Edits to a nanobody directed at a Vibrio response regulator

The target is a response regulator from Vibrio, possibly a single domain of it: NKRTIMVVDDNESLRKFTAMLLEKQGFEVIQTEDGQQAISALDTNDIDLILMDIEMPVMDGVETSRRIRVSNKPYASVPIIAHTGDSSPVTLDKIGSSGMSDFIVKPADKNRLFDKIANWI

The starting binder is a nanobody, numbered sequentially along its chain: EVQLVESGGGLVQPGGSLRLSCAASDYTSSIYLMGWYRQAPGKGREFVAAINFDGSTAYADSVKGRFTISRDNSKNTVYLQMNSLRAEDTAVYYCAAVTLRNFSKDYWGQGTQVTVSS

This is the structural model for those sequences.
């Protein structure tokens, strides 16, 4: 029973590496580079969890989460884990207020990443 | 600010081996992720292999079992051991890195040519 994770990150190296780790673990992975692409992918794919970078061009992760949560779409309640390099109280407040489910701070080792995902799938 | 220098490319016959190196020149940044991409003429750049700060690795399917990535964190250097080379491995190989100071930016080397031909 394969689950599909969307990895949203504007950094090509991090995005591709993360996707490869998840695929090796048995997940199907959809990769997108910003929040707009992420929403477009949600409209056309069944996605079980989003690993969402916060700082992205075009549309950042906070705005993306807000749009997902206020949508009238079946995916409005999808688990969203923030993948952030900034753990300041201001950023954590934004993560919470935008409706994200959880967060993990960069850099994250493989085991920490998988443990966090397991809590939500 | 971070400069990546690749070396070890060259001409090799099919079945041969090459070892690529990539050294980061900026001692003020810790490297989170280092890896290799390649670009053949007329094609897009494709992922080859990467190694994380925790030692975990990932490889493209086309190179699994033939290529091995490793890193020496004390020198901020990554290596790609390429064995059983094939004509389709011919490409410019680029080193890429992500630093702990800026997770949103990829740093790229200038590339090193690998040519597999008889």
């Amino acid at each position: 029973n394969k689950r599909t994770i969307m990895v949203v990150d504007d950094n090509e190296s991090l995005r591709k590496f993360t996707a490869m780790l998840l695929e090796k673990q048995g997940f199907e992975v959809i990769q997108t580079e910003d929040g707009q692409q992420a929403i477009s992918a949600l409209d056309t794919n069944d996605i079980d969890l989003i690993l969402m970078d916060i700082e992205m061009p075009v549309m950042d992760g906070v705005e993306t989460s807000r749009r997902i949560r206020v949508s009238n779409k079946p995916y409005a309640s999808v688990p969203i884990i923030a993948h952030t390099g900034d753990s300041s109280p201001v950023t954590l407040d934004k993560i919470g207020s935008s409706g994200m489910s959880d967060f993990i701070v960069k850099p994250a080792d493989k085991n920490r990443l998988f443990d966090k995902i397991a809590n939500w799938i | 600010e971070v400069q990546l220098v690749e070396s070890g490319g060259g001409l090799v016959q099919p079945g041969g081996s090459l070892r690529l190196s990539c050294a980061a020149s900026d001692y003020t940044s810790s490297i989170y992720l280092m890896g290799w991409y390649r670009q053949a003429p007329g094609k897009g750049r494709e992922f080859v292999a990467a190694i994380n700060f925790d030692g975990s690795t990932a490889y493209a399917d086309s190179v699994k079992g033939r290529f091995t990535i490793s890193r020496d964190n004390s020198k901020n250097t990554v290596y790609l051991q390429m064995n059983s080379l094939r004509a389709e491995d011919t490409a410019v190989y680029y080193c890429a890195a992500v630093t702990l100071r800026n997770f949103s930016k990829d740093y790229w080397g200038q590339g090193t040519q690998v040519t597999v031909s008889s």

All structures and effects on binding described here are a model's predictions, presumably reasonable but not measured.

1. V98->A + D106->R is predicted to be severely damaging. In the starting design, the first incumbent, CDR3 residue V98 lightly brushes target N11, S13 and L14, while binder D106 hydrogen-bonds to target S13 and the E12 backbone. The variant cannot be placed reliably. Arginine might seem a better neighbour for acidic E12, but it may forfeit those bonds, and the shortening at position 98 could equally be responsible.

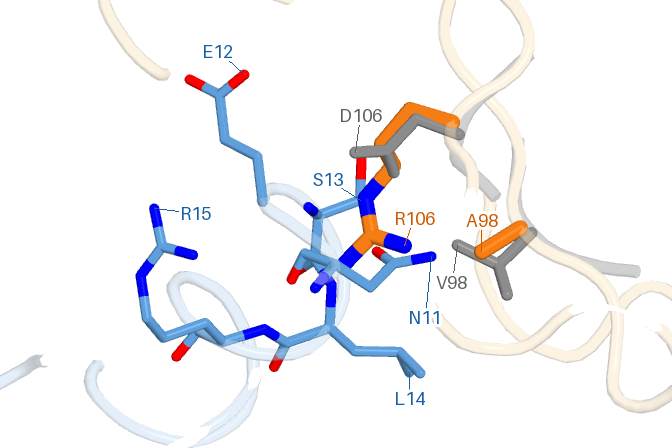
D106->R + V98->A, laid onto the incumbent's pose near target N11 to R15, with old side chains gray, new ones orange and target residues blue. Here and below, any dashes link polar atoms that lie close in one sampled model; the text follows the consensus of the predictions, so the two can differ.

2. F53->Y + F103->G is predicted to be tolerated, with no gain, so the incumbent stays. In CDR2, F53 rests against target P107, A108 and D109; tyrosine keeps the first two contacts and hydrogen-bonds to the P107 backbone. In CDR3, glycine gives up F103's contacts with target N11, G85 and K106. New hydrogen bonds elsewhere, from binder Y32 to the target A108 backbone and binder Y37 to target S13, may help offset that loss.

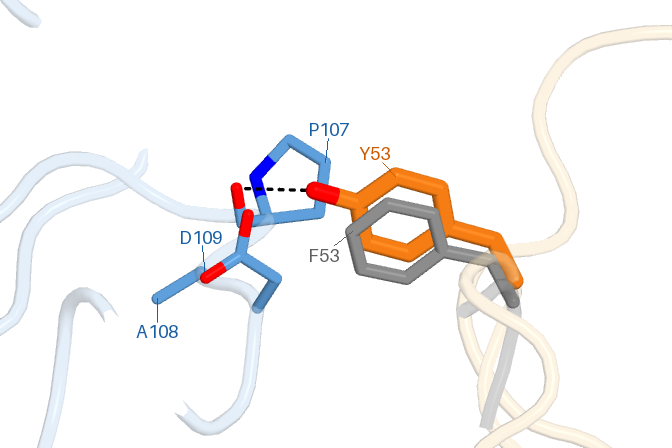
F53->Y beside target P107, A108 and D109.

3. With F53->T + F103->L, the design is about as likely to bind, by the model, and is not kept. Threonine loses the ring's contacts with target P107 to D109, whereas leucine retains the backbone hydrogen bond to target N11 and the contact with K106. Neither phenylalanine appears indispensable in this background.

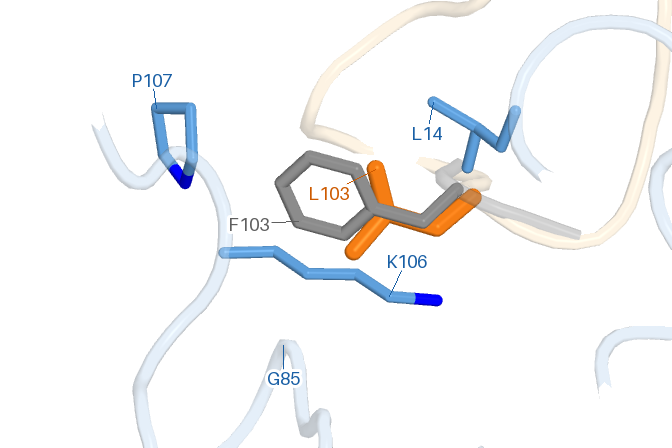
F103->L among target L14, G85, K106 and P107.

4. Y32->Q + D54->S + A58->P gives a far poorer predicted binder. In the incumbent, CDR1 residue Y32 lies against target L14 and P107, while CDR2 residues D54 and A58 meet target D109 and K110, and F17 and M20, respectively. No dependable arrangement emerges for the variant. Glutamine may cover nonpolar surface less well than tyrosine, and proline may strain the backbone, but the effects cannot be separated.

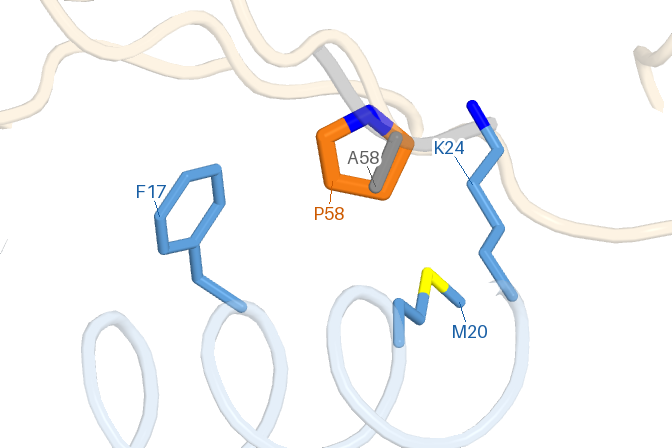
A58->P near target F17, M20 and K24.

5. Y32->V + L33->D makes the design much less likely to bind, by the model. These adjacent CDR1 residues together cover target S13, L14, F17 and P107, and after the edits the binder's position is uncertain. Burying a carboxylate against the leucine and phenylalanine of a helix is probably costly, and valine has less reach than tyrosine.

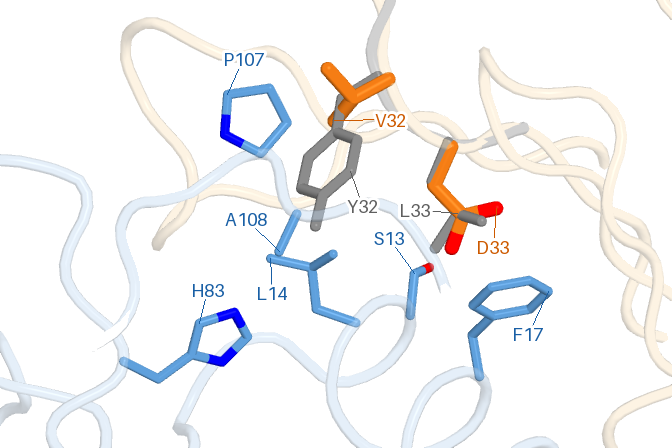
Y32->V + L33->D, laid onto the incumbent's pose, with target S13, L14, F17 and P107.

6. N52->V + V98->Q + S104->K is predicted to be highly damaging. Beforehand, CDR2 residue N52 sits against target F17, V98 skims target N11, S13 and L14, and CDR3 residue S104 lies at the edge of target D10, N11 and E55. Lysine would seem to suit those acidic neighbours, yet the model finds no convincing complex. The changed polarity at positions 52 and 98 may outweigh any attraction.

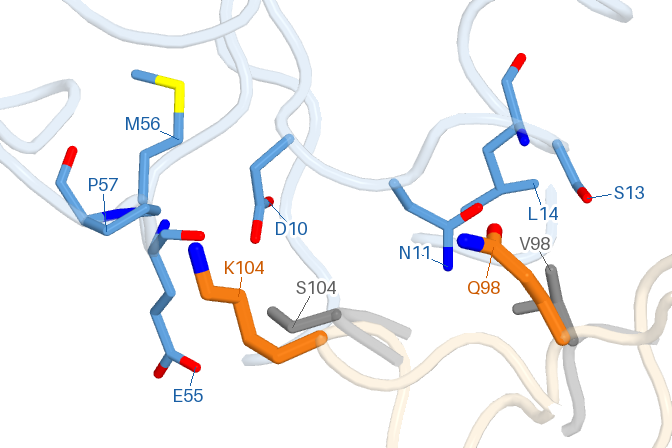
S104->K + V98->Q, laid onto the incumbent's pose, with target D10, N11, S13, L14 and E55.

7. D54->F + F103->N + D106->E yields a comparable predicted binder and leaves the incumbent in place. Phenylalanine removes a negative charge beside target D109 and takes over the P107 to D109 surface from binder F53. Asparagine loses the contacts of F103 and only grazes target E55, while glutamate keeps a hydrogen bond to target S13 but drops the backbone bonds. Gains and losses may cancel.

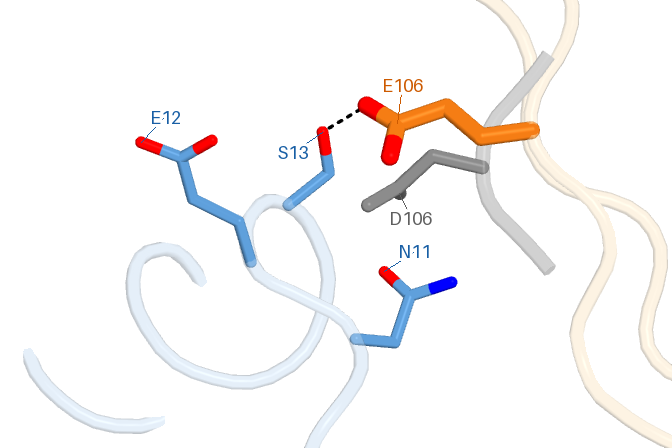
D106->E beside target N11, E12 and S13.

8. After V98->F + F103->Y, the design is far less likely to bind, by the model. Both edits enlarge CDR3 side chains, one near target S13 and L14, the other against target G85 and K106, and the variant has no trustworthy placement. A ring at position 98 may crowd the target helix, although the added hydroxyl at 103 could also contribute.

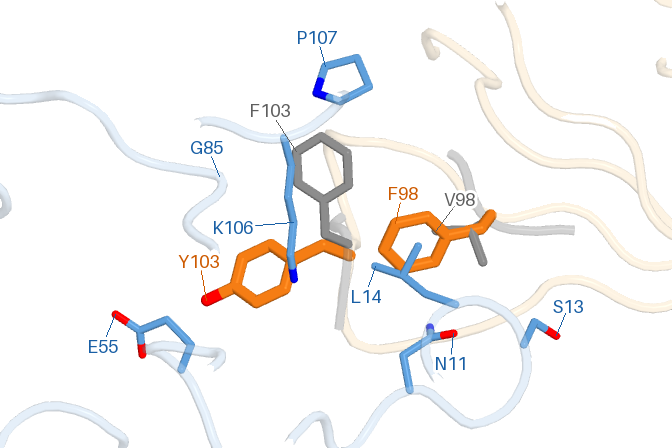
F103->Y + V98->F with target N11, S13, L14, G85 and K106.

9. Y59->F + L100->V is predicted to be advantageous, and both edits pass into the new incumbent. CDR2 position 59 remains marginally in contact with target M20, and the shorter CDR3 side chain at 100 still meets target P107. In the binder framework, Y37 gains a hydrogen bond to target S13 and W108 leaves target E12. Both changes also occur in trial 3 without benefit, so the contacts do not readily explain the gain.

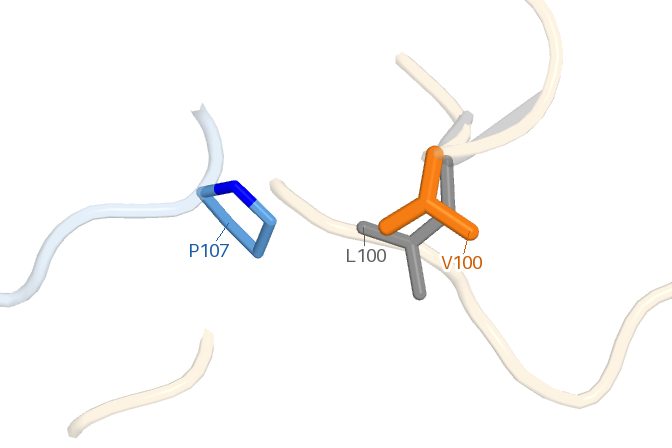
L100->V next to target P107.

10. L33->H + F103->Y produces a much poorer predicted binder. Histidine still touches target S13, L14 and F17. Tyrosine adds a hydrogen bond to the target K106 backbone but loses the contacts with L14 and P107 that F103 has in this incumbent. Binder V100 also leaves P107, and the bond from binder Y37 to S13 disappears. More polar side chains seem ill suited to this largely hydrophobic patch, though neither edit is isolated.

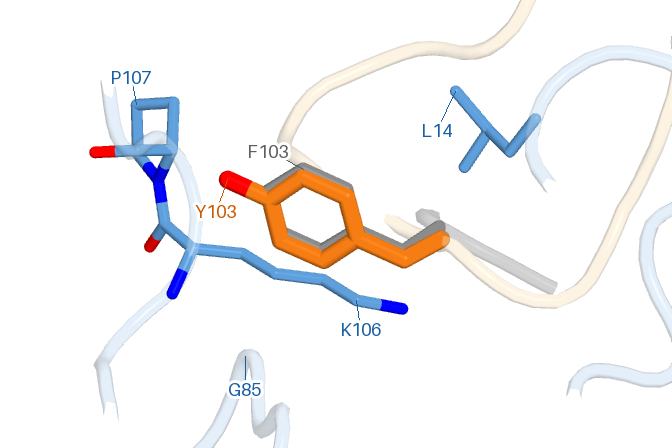
F103->Y among target L14, G85, K106 and P107.

11. D54->G + A96->V is predicted to be tolerated but brings no advance, and is not carried forward. Glycine removes both the like-charge pairing with target D109 and the hydrogen bond to the target K110 backbone, perhaps an even exchange. At the base of CDR3, valine only skims target S13, as alanine does.

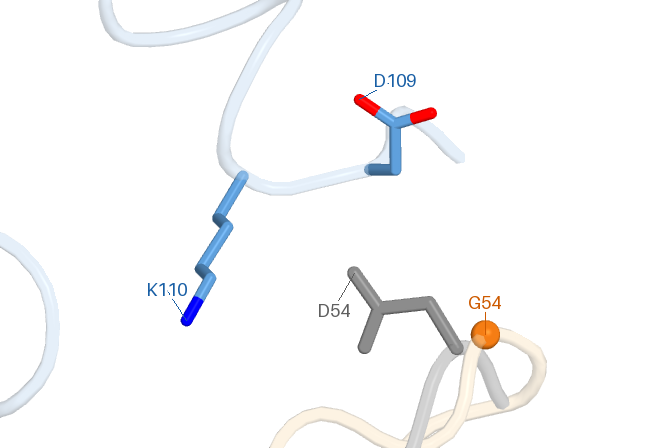
D54->G beside target D109 and K110.

12. D54->F + S56->N + N102->G makes the design more likely to bind, by the model, and it becomes the incumbent. The binder shifts, with F54 lying along target P107, A108 and D109. Where binder S56 simply rests against target K110, asparagine adds hydrogen bonds to D109 and the K110 backbone. CDR3 position 102 stays peripheral. Since F54 brings no net gain in trial 7, the benefit may depend on pairing the ring with a polar partner for D109, or on the flexibility of glycine.

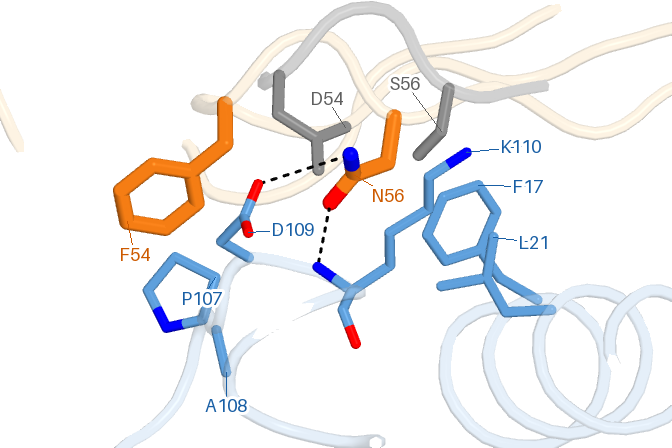
S56->N + D54->F with target F17, L21 and P107 to K110.

13. Y32->L + N56->T + V98->H is predicted to be strongly damaging. In the incumbent, Y32 meets target P107, N56 bonds to target D109 and K110, and V98 now sits against target L14. The model cannot settle on a complex for the variant. Threonine may be too short to reproduce the asparagine's bonds, and histidine may fit poorly against L14, but losing the tyrosine is also a plausible cause.

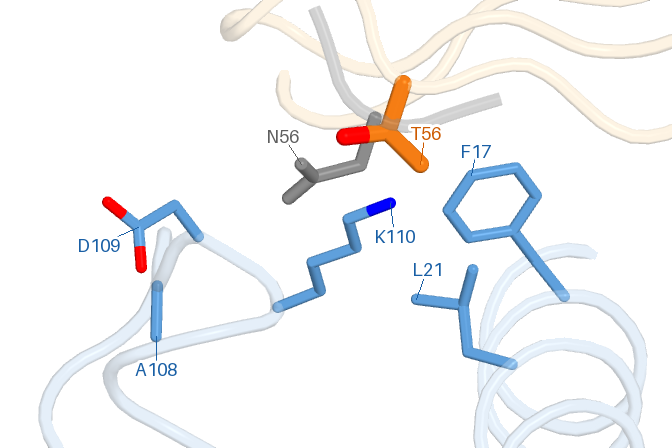
N56->T near target F17, L21, A108, D109 and K110.

14. V98->A + K105->R leaves a far poorer predicted binder. Alanine still contacts target L14, and arginine in CDR3, like lysine, only just reaches target N11. Binder Y32 even gains a contact with L14. The contacts do not account for so large a loss, though a smaller side chain at 98 may fill its space less well.

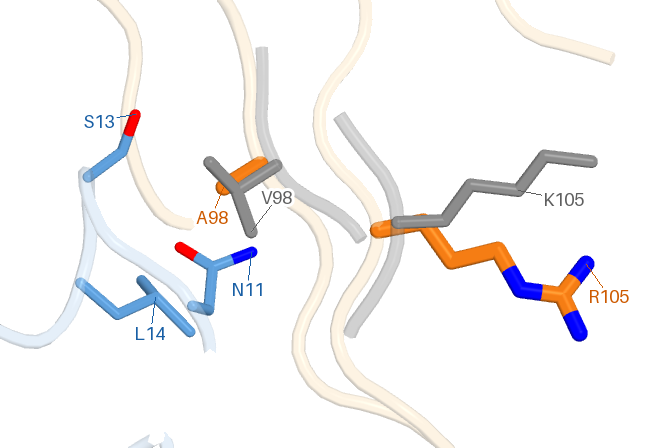
V98->A + K105->R with target N11, S13 and L14.

15. With F54->V + V98->I, the design is much less likely to bind, by the model. Valine surrenders the ring's coverage of target P107 and A108 and scarcely reaches D109. Isoleucine keeps the contact with target L14 and extends to S13. The lost aromatic surface may matter in this shifted pose, but glycine at 54 is tolerated in trial 11, so extra bulk at 98 is also suspect.

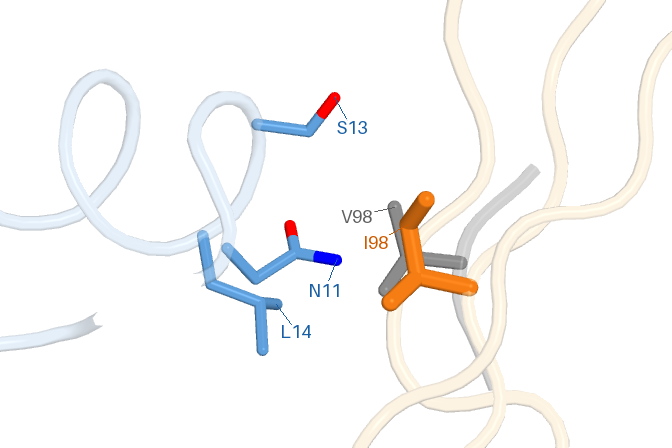
V98->I beside target N11, S13 and L14.

16. N52->D + F53->I gives a better predicted binder, and both edits are kept. Aspartate lies against target F17 as asparagine does, while isoleucine makes firmer contact with target P107 than the phenylalanine it replaces. Target L14 gains binder Y32 but loses L33 and V98, and binder N56 loses its bond to the K110 backbone. A closer fit to the proline may help, though these mixed changes single out neither edit.

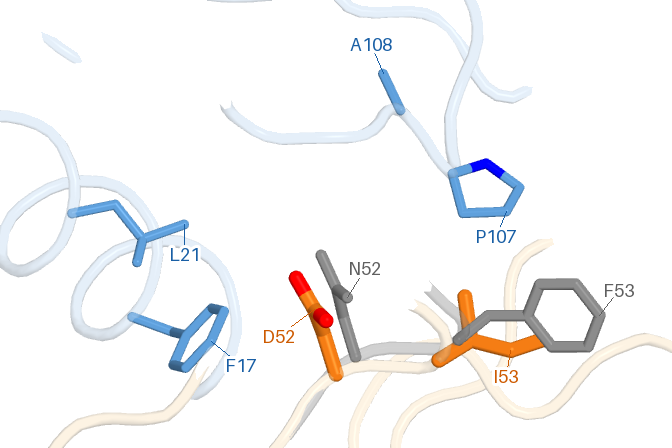
N52->D + F53->I with target F17, L21, P107 and A108.

The best design overall comes from trial 16 and carries N52->D + F53->I + D54->F + S56->N + Y59->F + L100->V + N102->G. It is a far better predicted binder than the start, with a confidently modelled interface.

Its sequence is: EVQLVESGGGLVQPGGSLRLSCAASDYTSSIYLMGWYRQAPGKGREFVAAIDIFGNTAFADSVKGRFTISRDNSKNTVYLQMNSLRAEDTAVYYCAAVTVRGFSKDYWGQGTQVTVSS

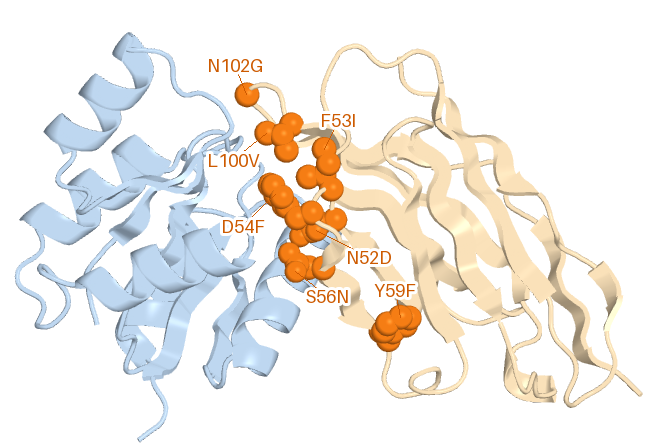
The whole final complex, with the target pale blue, the binder pale orange and side chains that differ from the start as orange spheres.

Against this target, the predictions favor mostly nonpolar cover over two surfaces. On the helix bearing target L14, F17 and M20, binder Y32, L33, F47, A50 and A58 supply it. Along the loop from target K106 to D109, it comes from aromatic Y32 and F54 and branched I53 and V100. Hydrogen bonds border these patches, joining binder Y37 to target S13, N56 to D109, the T57 backbone to K24, S104 to K106, and D106 to N11. Near target D109, the favored combination is a ring at binder position 54 with a neutral amide at 56.

The predictions also favor keeping valine at 98, tyrosine at 32 and leucine at 33. Every variant that alters one of them fares far worse, although always alongside other edits. The changes to avoid are therefore a different size or polarity at 98, loss of the ring at 32, and a polar or charged side chain at 33. Position 53 is more permissive, as is 103, which accepts smaller residues in the starting background, though both variants with tyrosine there are far poorer predicted binders.